An antibody Fv against an RNA-binding protein from Bacteria division TA06

The target, an RNA-binding protein or possibly one domain of it, has this sequence: MMSPEHIRAILERVVKGLDLERGMREQGAVLSWDEVVGERVACCTRAVAIRRSVLFVEVESSAWMHELVFLKPMIVKRLNERLGAGTVRDIVFSVVKRSWTGEGVNRV

The starting antibody Fv has these chains: VH: QVQLKESGPGLVQPSQTLSLTCTVSGFSLTDYGVNWVRQATGRGLEWMGGVLPQGTKLYNSALKSRLTITRDTSKSQVFLKMHSLQSEDTATYYCARLSRDPETDRFAFDAWGQGTTVTVSS VL: DIQMTQSPASLSASLGETVTIECRASEDIRSYLAWYQQKPGKSPQLLIYNADTLYTGVPSRFSGSGSGTQYSLKINSLQSEDVASYFCQHFGGEHLTFGGGTKLELK

In silico complex, binder last:
Amino acid sequence: MMSPEHIRAILERVVKGLDLERGMREQGAVLSWDEVVGERVACCTRAVAIRRSVLFVEVESSAWMHELVFLKPMIVKRLNERLGAGTVRDIVFSVVKRSWTGEGVNRV
Amino acid sequence: QVQLKESGPGLVQPSQTLSLTCTVSGFSLTDYGVNWVRQATGRGLEWMGGVLPQGTKLYNSALKSRLTITRDTSKSQVFLKMHSLQSEDTATYYCARLSRDPETDRFAFDAWGQGTTVTVSS
Amino acid sequence: DIQMTQSPASLSASLGETVTIECRASEDIRSYLAWYQQKPGKSPQLLIYNADTLYTGVPSRFSGSGSGTQYSLKINSLQSEDVASYFCQHFGGEHLTFGGGTKLELK
Repeated sequence: MMSPEHIRAILERVVKGLDLERGMREQGAVLSWDEVVGERVACCTRAVAIRRSVLFVEVESSAWMHELVFLKPMIVKRLNERLGAGTVRDIVFSVVKRSWTGEGVNRV
Repeated sequence: QVQLKESGPGLVQPSQTLSLTCTVSGFSLTDYGVNWVRQATGRGLEWMGGVLPQGTKLYNSALKSRLTITRDTSKSQVFLKMHSLQSEDTATYYCARLSRDPETDRFAFDAWGQGTTVTVSS
Repeated sequence: DIQMTQSPASLSASLGETVTIECRASEDIRSYLAWYQQKPGKSPQLLIYNADTLYTGVPSRFSGSGSGTQYSLKINSLQSEDVASYFCQHFGGEHLTFGGGTKLELK
């Protein structure tokens, strides 16, 4: 005969497993940013975190923010196609002043 | 005062290349996108493509095999080249400024050129 | 690509009437929509963006509404200078799509 405490323990393990799986899927959004946006954008942006399905991305300038806000619906769609429906709900961009390099940019 | 002005040939022959220039004033091409839109007589508006403030180029998939958009930010000019012209390309060609409302993060074409008419005839 | 369907294609109305022009999207476009007016022989001009936000200098007799796949432009108390073609437009990130247009004439 299962006690209420035993049933509760089983349910808590299931919830933990689902939370871990979601957390790993969400972290995939941070890792997939560069591939989804391509080299030229990736060198001037940085995906830093995801919380509650909101991806946080640092950008080097307000002109990049303007451009990426325009493209946001497409970026969200592409991220979710790779990671599973509903993984990314929104992207929040922040301008961060730092030394941005051309990492992954091929010089001609 | 924001202004855009299209210029280029009014008449071209089939199979030739169309070259148009959009000259802008009152804003910087590094702050606003510029797009090309055309309108055939008796038809609606067709978005052709554009360039965003950081240089990302967008093309209508139906046209991209023969369409190239470039810009010179120091001259405040955006260029359109379209190869392999046919009579269906006869239209008025507009350039338009893409603006973002920072409160809503929504976009619109808030300024348009007067348009330039291009006729493709054999 | 998202398709935008405008109706009606043409419309006649009397001065002082209220007219409504509709725009339907093939999928939810989340109010990423603008309305333009094009008077005969002129370039398009912005009326409304974000589905319901009136552009600066546009008369308040123009209004926009809708959500999801269904959007409307309303003109209250039609004036003679409102004779024009009207276009809705969706901003889809990588693709931009205009509706087929609505030609408005006076009776």

The site is mostly helical, with target residues Trp64, Val69, Phe70 and Leu71 offering nonpolar surface beside the polar Arg40, His66 and Glu67. Numbering is sequential along each chain, with no antibody scheme. Binder residues are marked VH or VL, and unmarked residues belong to the target.

All structures and outcomes here are predicted by computer, not measured. Each variant is built on and compared with the best so far, the working design, and its replacements carry forward only if predicted binding improves.

VH Q54M alters CDR-H2, where glutamine lies against Ala63, Trp64 and Glu67, hydrogen-bonds to Trp64, and makes backbone hydrogen bonds with Arg40 and Glu67. Would it make predicted binding worse or better? Better, and it carries forward. Methionine keeps the packing and backbone bonds, though the Trp64 bond goes, as does VL Phe91's packing against Phe70. A flexible nonpolar chain probably suits the Ala63 and Trp64 surface better than an amide.

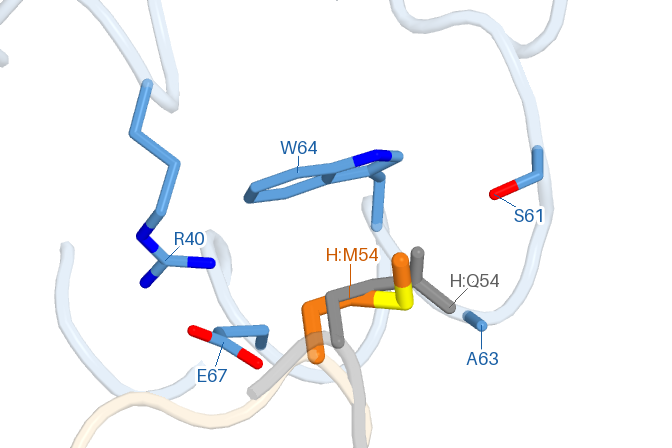
VH Q54M is shown near Arg40, Ala63, Trp64 and Glu67, with the old side chain gray, the new one orange and target residues blue. In every panel, a dashed line is a polar contact in that particular model; the text goes by what most predictions agree on, which may be fewer bonds.

VH P53A/VL F91L replaces a CDR-H2 proline resting on His66 and a CDR-L3 phenylalanine grazing Phe70. Is the binder now predicted to attach better than before? Yes, and both replacements stay. The pose shifts, and VH Ala53 makes a backbone hydrogen bond with Glu67, plausibly through the NH that proline lacks. VL Leu91 still only grazes Phe70. VH Arg100 gains a hydrogen bond to His66 as VH Phe107 leaves it, VL Glu27 forms a salt bridge with Lys77, and VL Tyr32 meets Pro73. Neither replacement can be credited alone.

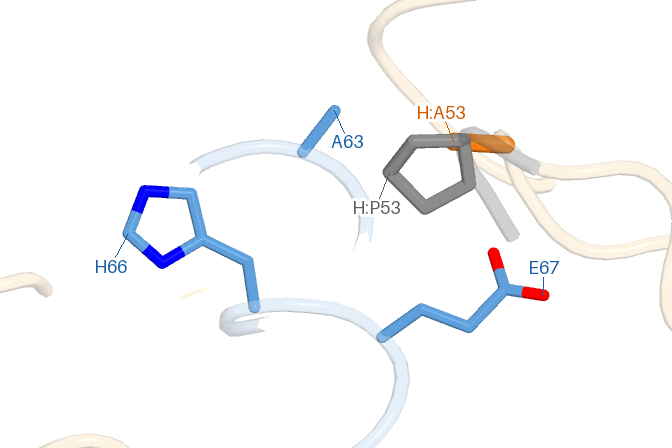
VH P53A is shown with Ala63, His66 and Glu67.

VH L52F replaces a CDR-H2 leucine nestled against Glu67, Phe70 and Leu71. In the model, does it tighten or loosen the complex? It loosens it greatly. Phenylalanine loses Leu71, and the new VL contacts with Lys77 and Pro73 disappear. The flat ring probably fits poorly into a space that matches leucine's shape.

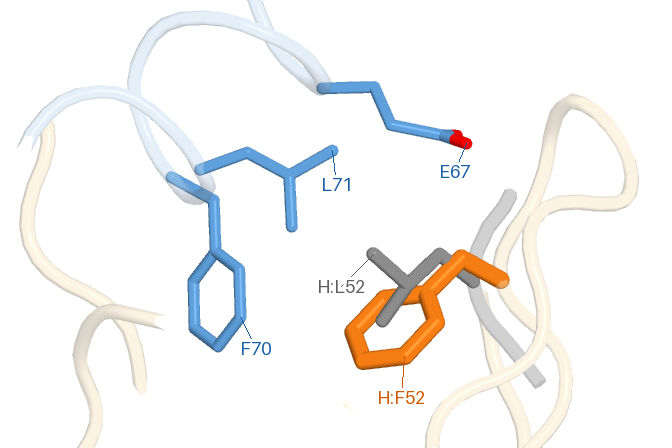
VH L52F is shown with Glu67, Phe70 and Leu71.

VH T56V removes the hydroxyl from a CDR-H2 threonine that hydrogen-bonds to Arg40 and Glu67, and also bonds to Glu67 through its backbone. Is it true that this variant and the working design are predicted to bind about equally? No, the variant binds far worse in the model. Valine touches Leu71 but makes none of those bonds. The pose shifts, VH Leu52 and VH Leu58 leave Phe70, and VH Arg71 approaches the like-charged Arg40. Since the two side chains are similar in size, the hydroxyl is probably what matters.

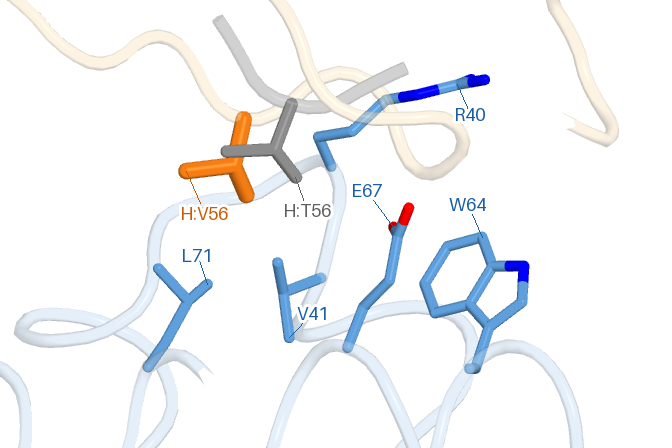
VH T56V is shown with Arg40, Val41, Trp64, Glu67 and Leu71.

Consider VL H95N, at a CDR-L3 position with no steady target contact. Does it raise, lower or preserve predicted binding? It raises it, and joins the working design. Asparagine makes no steady contact either, so the contacts do not explain the gain.

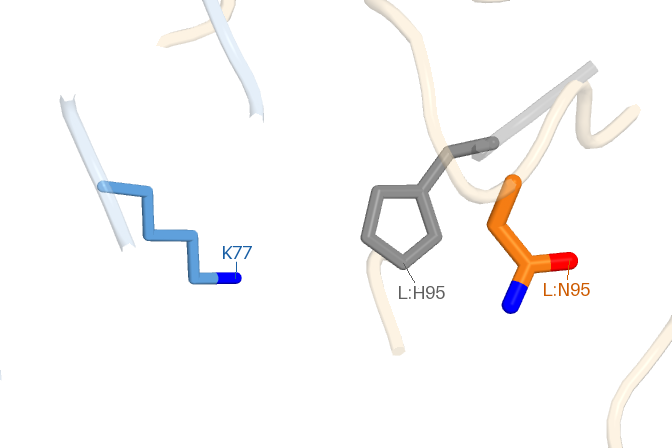
VL H95N is shown with Lys77.

VH M54L exchanges the methionine lying against Ala63, Trp64 and Glu67 for leucine. Would predicted binding become worse or better? Far worse. Leucine keeps the same neighbours and the backbone bonds to Arg40 and Glu67, so the contacts give no clear cause. Perhaps an unbranched chain, like that of methionine or glutamine, settles here more easily.

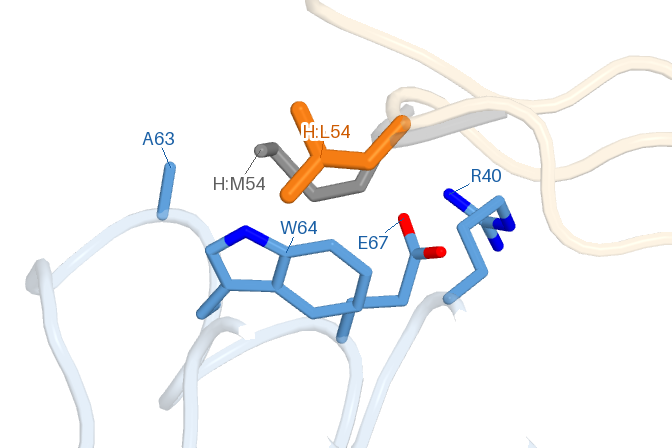
VH M54L is shown with Arg40, Ala63, Trp64 and Glu67.

VH L52V shortens the leucine that touches Glu67, Phe70 and Leu71. Is the binder expected to attach better afterwards? No, much less well. The pose shifts and valine misses Leu71. With both a larger and a smaller residue losing that neighbour, this position seems to need a close match in shape.

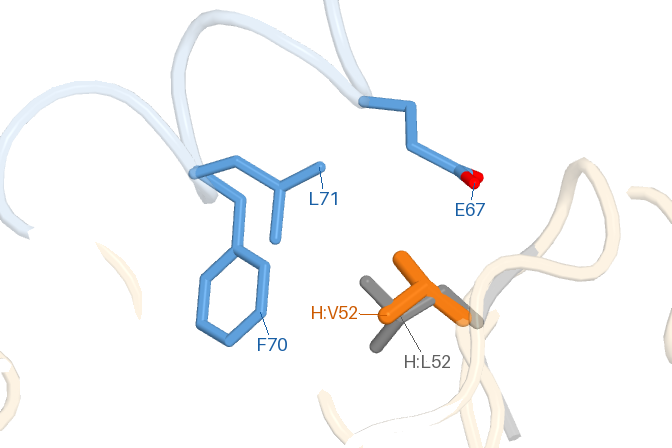
VH L52V is shown with Glu67, Phe70 and Leu71.

VH L52I/VL Y32W swaps the same leucine for its isomer and enlarges the CDR-L1 tyrosine resting on Pro73. Does the modelled complex tighten or loosen? It loosens greatly. The model cannot place the binder reliably, so there are no new contacts to interpret. Isoleucine's earlier branch point or tryptophan's bulk could be responsible, or both.

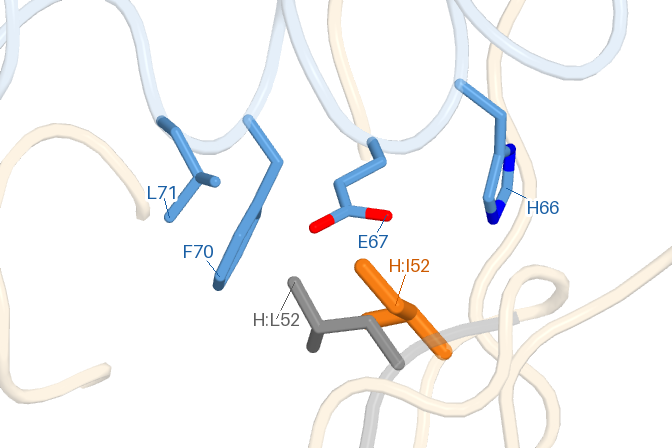
VH L52I is shown with His66, Glu67, Phe70 and Leu71.

VH L58F puts a ring in place of a CDR-H2 leucine now touching Phe70 and Leu71. Would it be fair to expect about equal binding? No, the variant is predicted to bind worse. Phenylalanine keeps Phe70 but loses Leu71, suggesting that an aliphatic side chain follows this surface better.

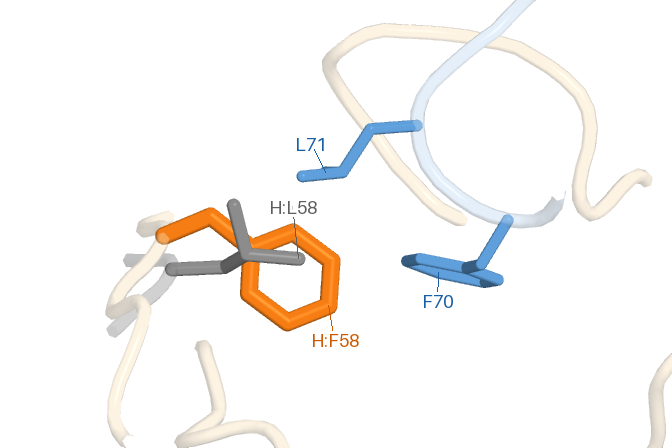
VH L58F is shown with Phe70 and Leu71.

Take VH A53L, which enlarges the alanine whose backbone bonds to Glu67. Is predicted binding raised, lowered or preserved? It is roughly preserved, so alanine stays. Leucine keeps the bond and leans on His66 and Glu67, and VH Phe107 regains His66. However, VH Thr56 loses its backbone bond to Glu67 and VH Arg100 its hydrogen bond to His66. The gains and losses may cancel.

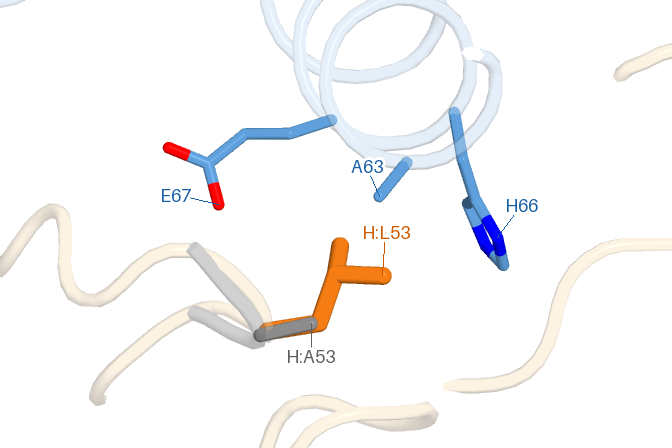
VH A53L is shown with Ala63, His66 and Glu67.

VH F107L removes a CDR-H3 ring that covers Val69 and Phe70. Would this make the binder worse or better in the prediction? Far worse. Leucine reaches only Phe70, while VH Leu98 loses Phe70, VH Asp105 loses Val69, and the VL Glu27 salt bridge to Lys77 breaks. The broad ring probably both spans the patch and supports its loop.

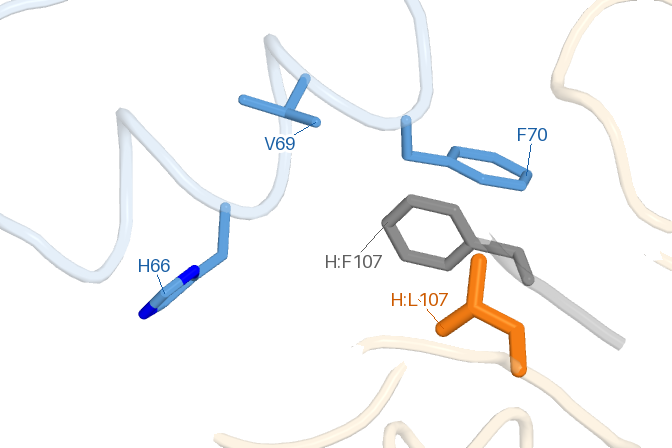
VH F107L is shown with His66, Val69 and Phe70.

VH R100K keeps the charge of a CDR-H3 arginine that lies along His66 and hydrogen-bonds to it. Does the model have the binder attaching better than before? No, much less well. Lysine still touches His66 but forms no hydrogen bond. Arginine's longer reach and flat guanidinium group appear to supply something that charge alone cannot.

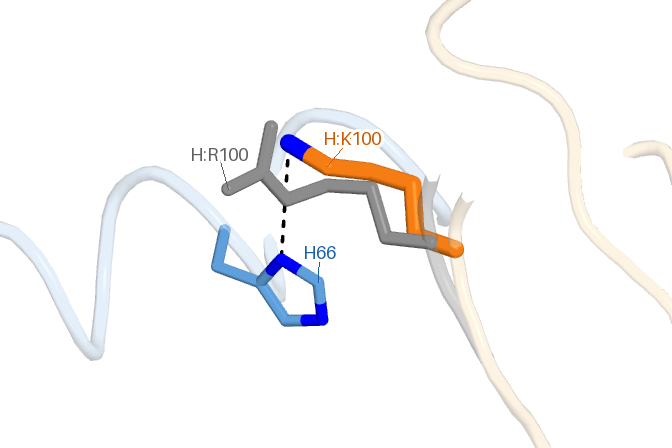
VH R100K is shown with His66.

VH L52M/VL R30Y replaces the leucine beside Glu67, Phe70 and Leu71, along with a CDR-L1 arginine that brushes Arg89. Is the computed complex tighter or looser? Much looser. Methionine keeps all three neighbours, while tyrosine has no steady target contact. A subtler misfit at VH 52 or the loss of the arginine could be the cause, and this variant cannot separate them.

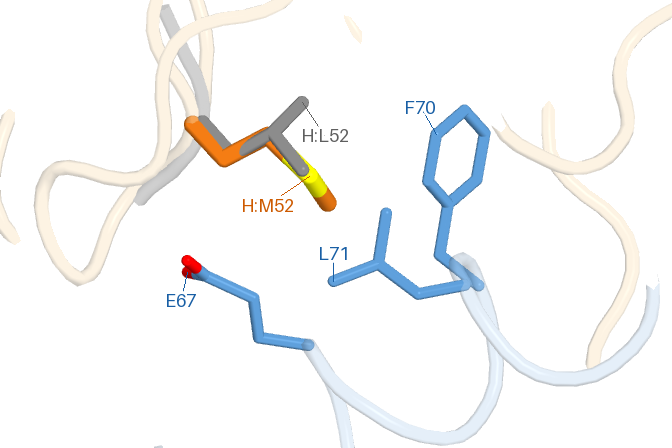
VH L52M is shown with Glu67, Phe70 and Leu71.

VH L52F/VL R30E changes the same two residues, this time reversing the charge beside Arg89. Is it true that predicted binding stays about equal? No, it is far worse. Phenylalanine again misses Leu71, and glutamate finds no steady partner. VH Leu98 loses Phe70, VH Asp105 and VH Phe107 lose Val69, and VH Arg71 nears Arg40. VH L52F alone already brings a large predicted loss, so the glutamate's own effect remains unclear.

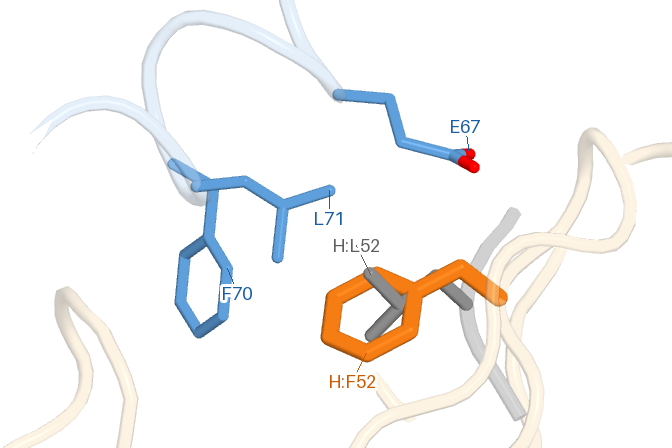
VH L52F is shown with Glu67, Phe70 and Leu71.

Now consider VL L96W, which enlarges a CDR-L3 leucine resting on Phe70. Does it raise, lower or preserve computed binding? It raises it, and is kept. Tryptophan itself only grazes Phe70, and VH Leu58 leaves that residue. Yet VH Gly55 gains a backbone hydrogen bond to Glu67, and VH Thr56 settles against Glu67 and Leu71. The benefit may be indirect, with the larger ring adjusting how VH sits on the helix.

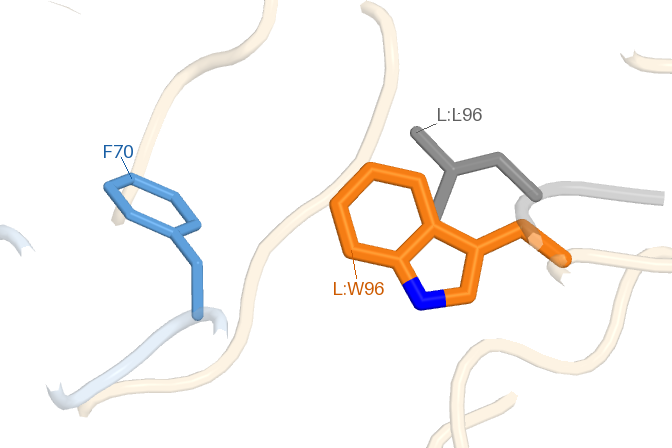
VL L96W is shown with Phe70.

VL L91A trims a CDR-L3 leucine that now makes only slight contact with Pro73. Would predicted binding be worse or better? Far worse. Alanine has no steady target contact, VL Ile2 loses Lys77, and VL Glu94 no longer lies against Arg78. The leucine's bulk probably holds nearby VL residues in position.

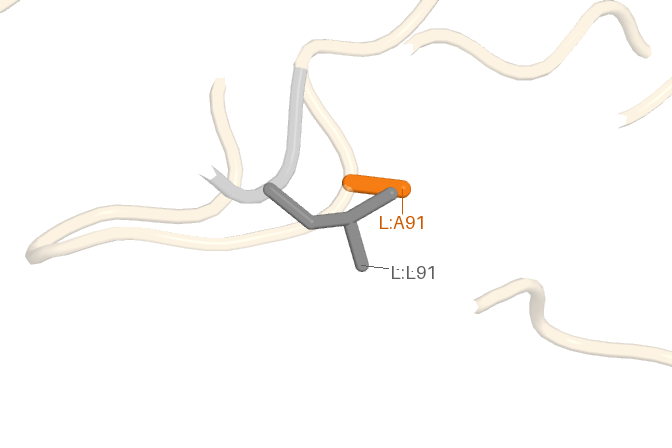
VL L91A is shown, with no target residue close enough to be drawn.

The best design overall carries VH P53A/Q54M and VL F91L/H95N/L96W. It is predicted to bind far better than the starting Fv, with a confidently modelled interface.

Its sequences are: VH: QVQLKESGPGLVQPSQTLSLTCTVSGFSLTDYGVNWVRQATGRGLEWMGGVLAMGTKLYNSALKSRLTITRDTSKSQVFLKMHSLQSEDTATYYCARLSRDPETDRFAFDAWGQGTTVTVSS VL: DIQMTQSPASLSASLGETVTIECRASEDIRSYLAWYQQKPGKSPQLLIYNADTLYTGVPSRFSGSGSGTQYSLKINSLQSEDVASYFCQHLGGENWTFGGGTKLELK

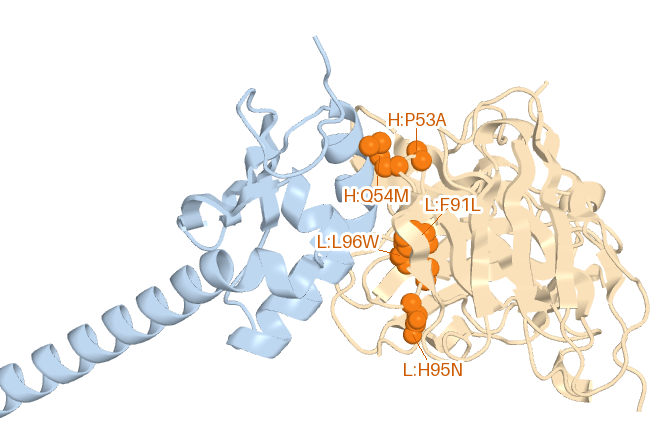
The final complex is shown with the target pale blue, the binder pale orange and the side chains that differ from the start as orange spheres.

The predictions favor a binder whose CDR-H2 surrounds Glu67, with backbone hydrogen bonds from VH 53 through 56 and a threonine hydroxyl at VH 56 beside Arg40 and Glu67. VH 54 does best with methionine against Ala63 and Trp64, while VH 53 accepts alanine or leucine. The nonpolar patch of Val69, Phe70 and Leu71 is best served by leucines at VH 52 and VH 58 and phenylalanine at VH 107, and His66 by arginine at VH 100.

On the VL side, the favored design pairs Glu27 and Glu94 of VL with the target's Lys77 and Arg78, sets VL Tyr32 against Pro73, and bonds VL Arg30 to the backbone of Arg89, though none of these is tested alone. Leucine at VL 91, asparagine at VL 95 and tryptophan at VL 96 are favored despite little direct contact.

The predictions argue against rings at VH 52 or VH 58, shrinking VH 52, VH 107 or VL 91, and seemingly conservative swaps to leucine at VH 54, valine at VH 56 or lysine at VH 100. On this modelled surface, shape and hydrogen-bond geometry appear to count for more than general chemical likeness.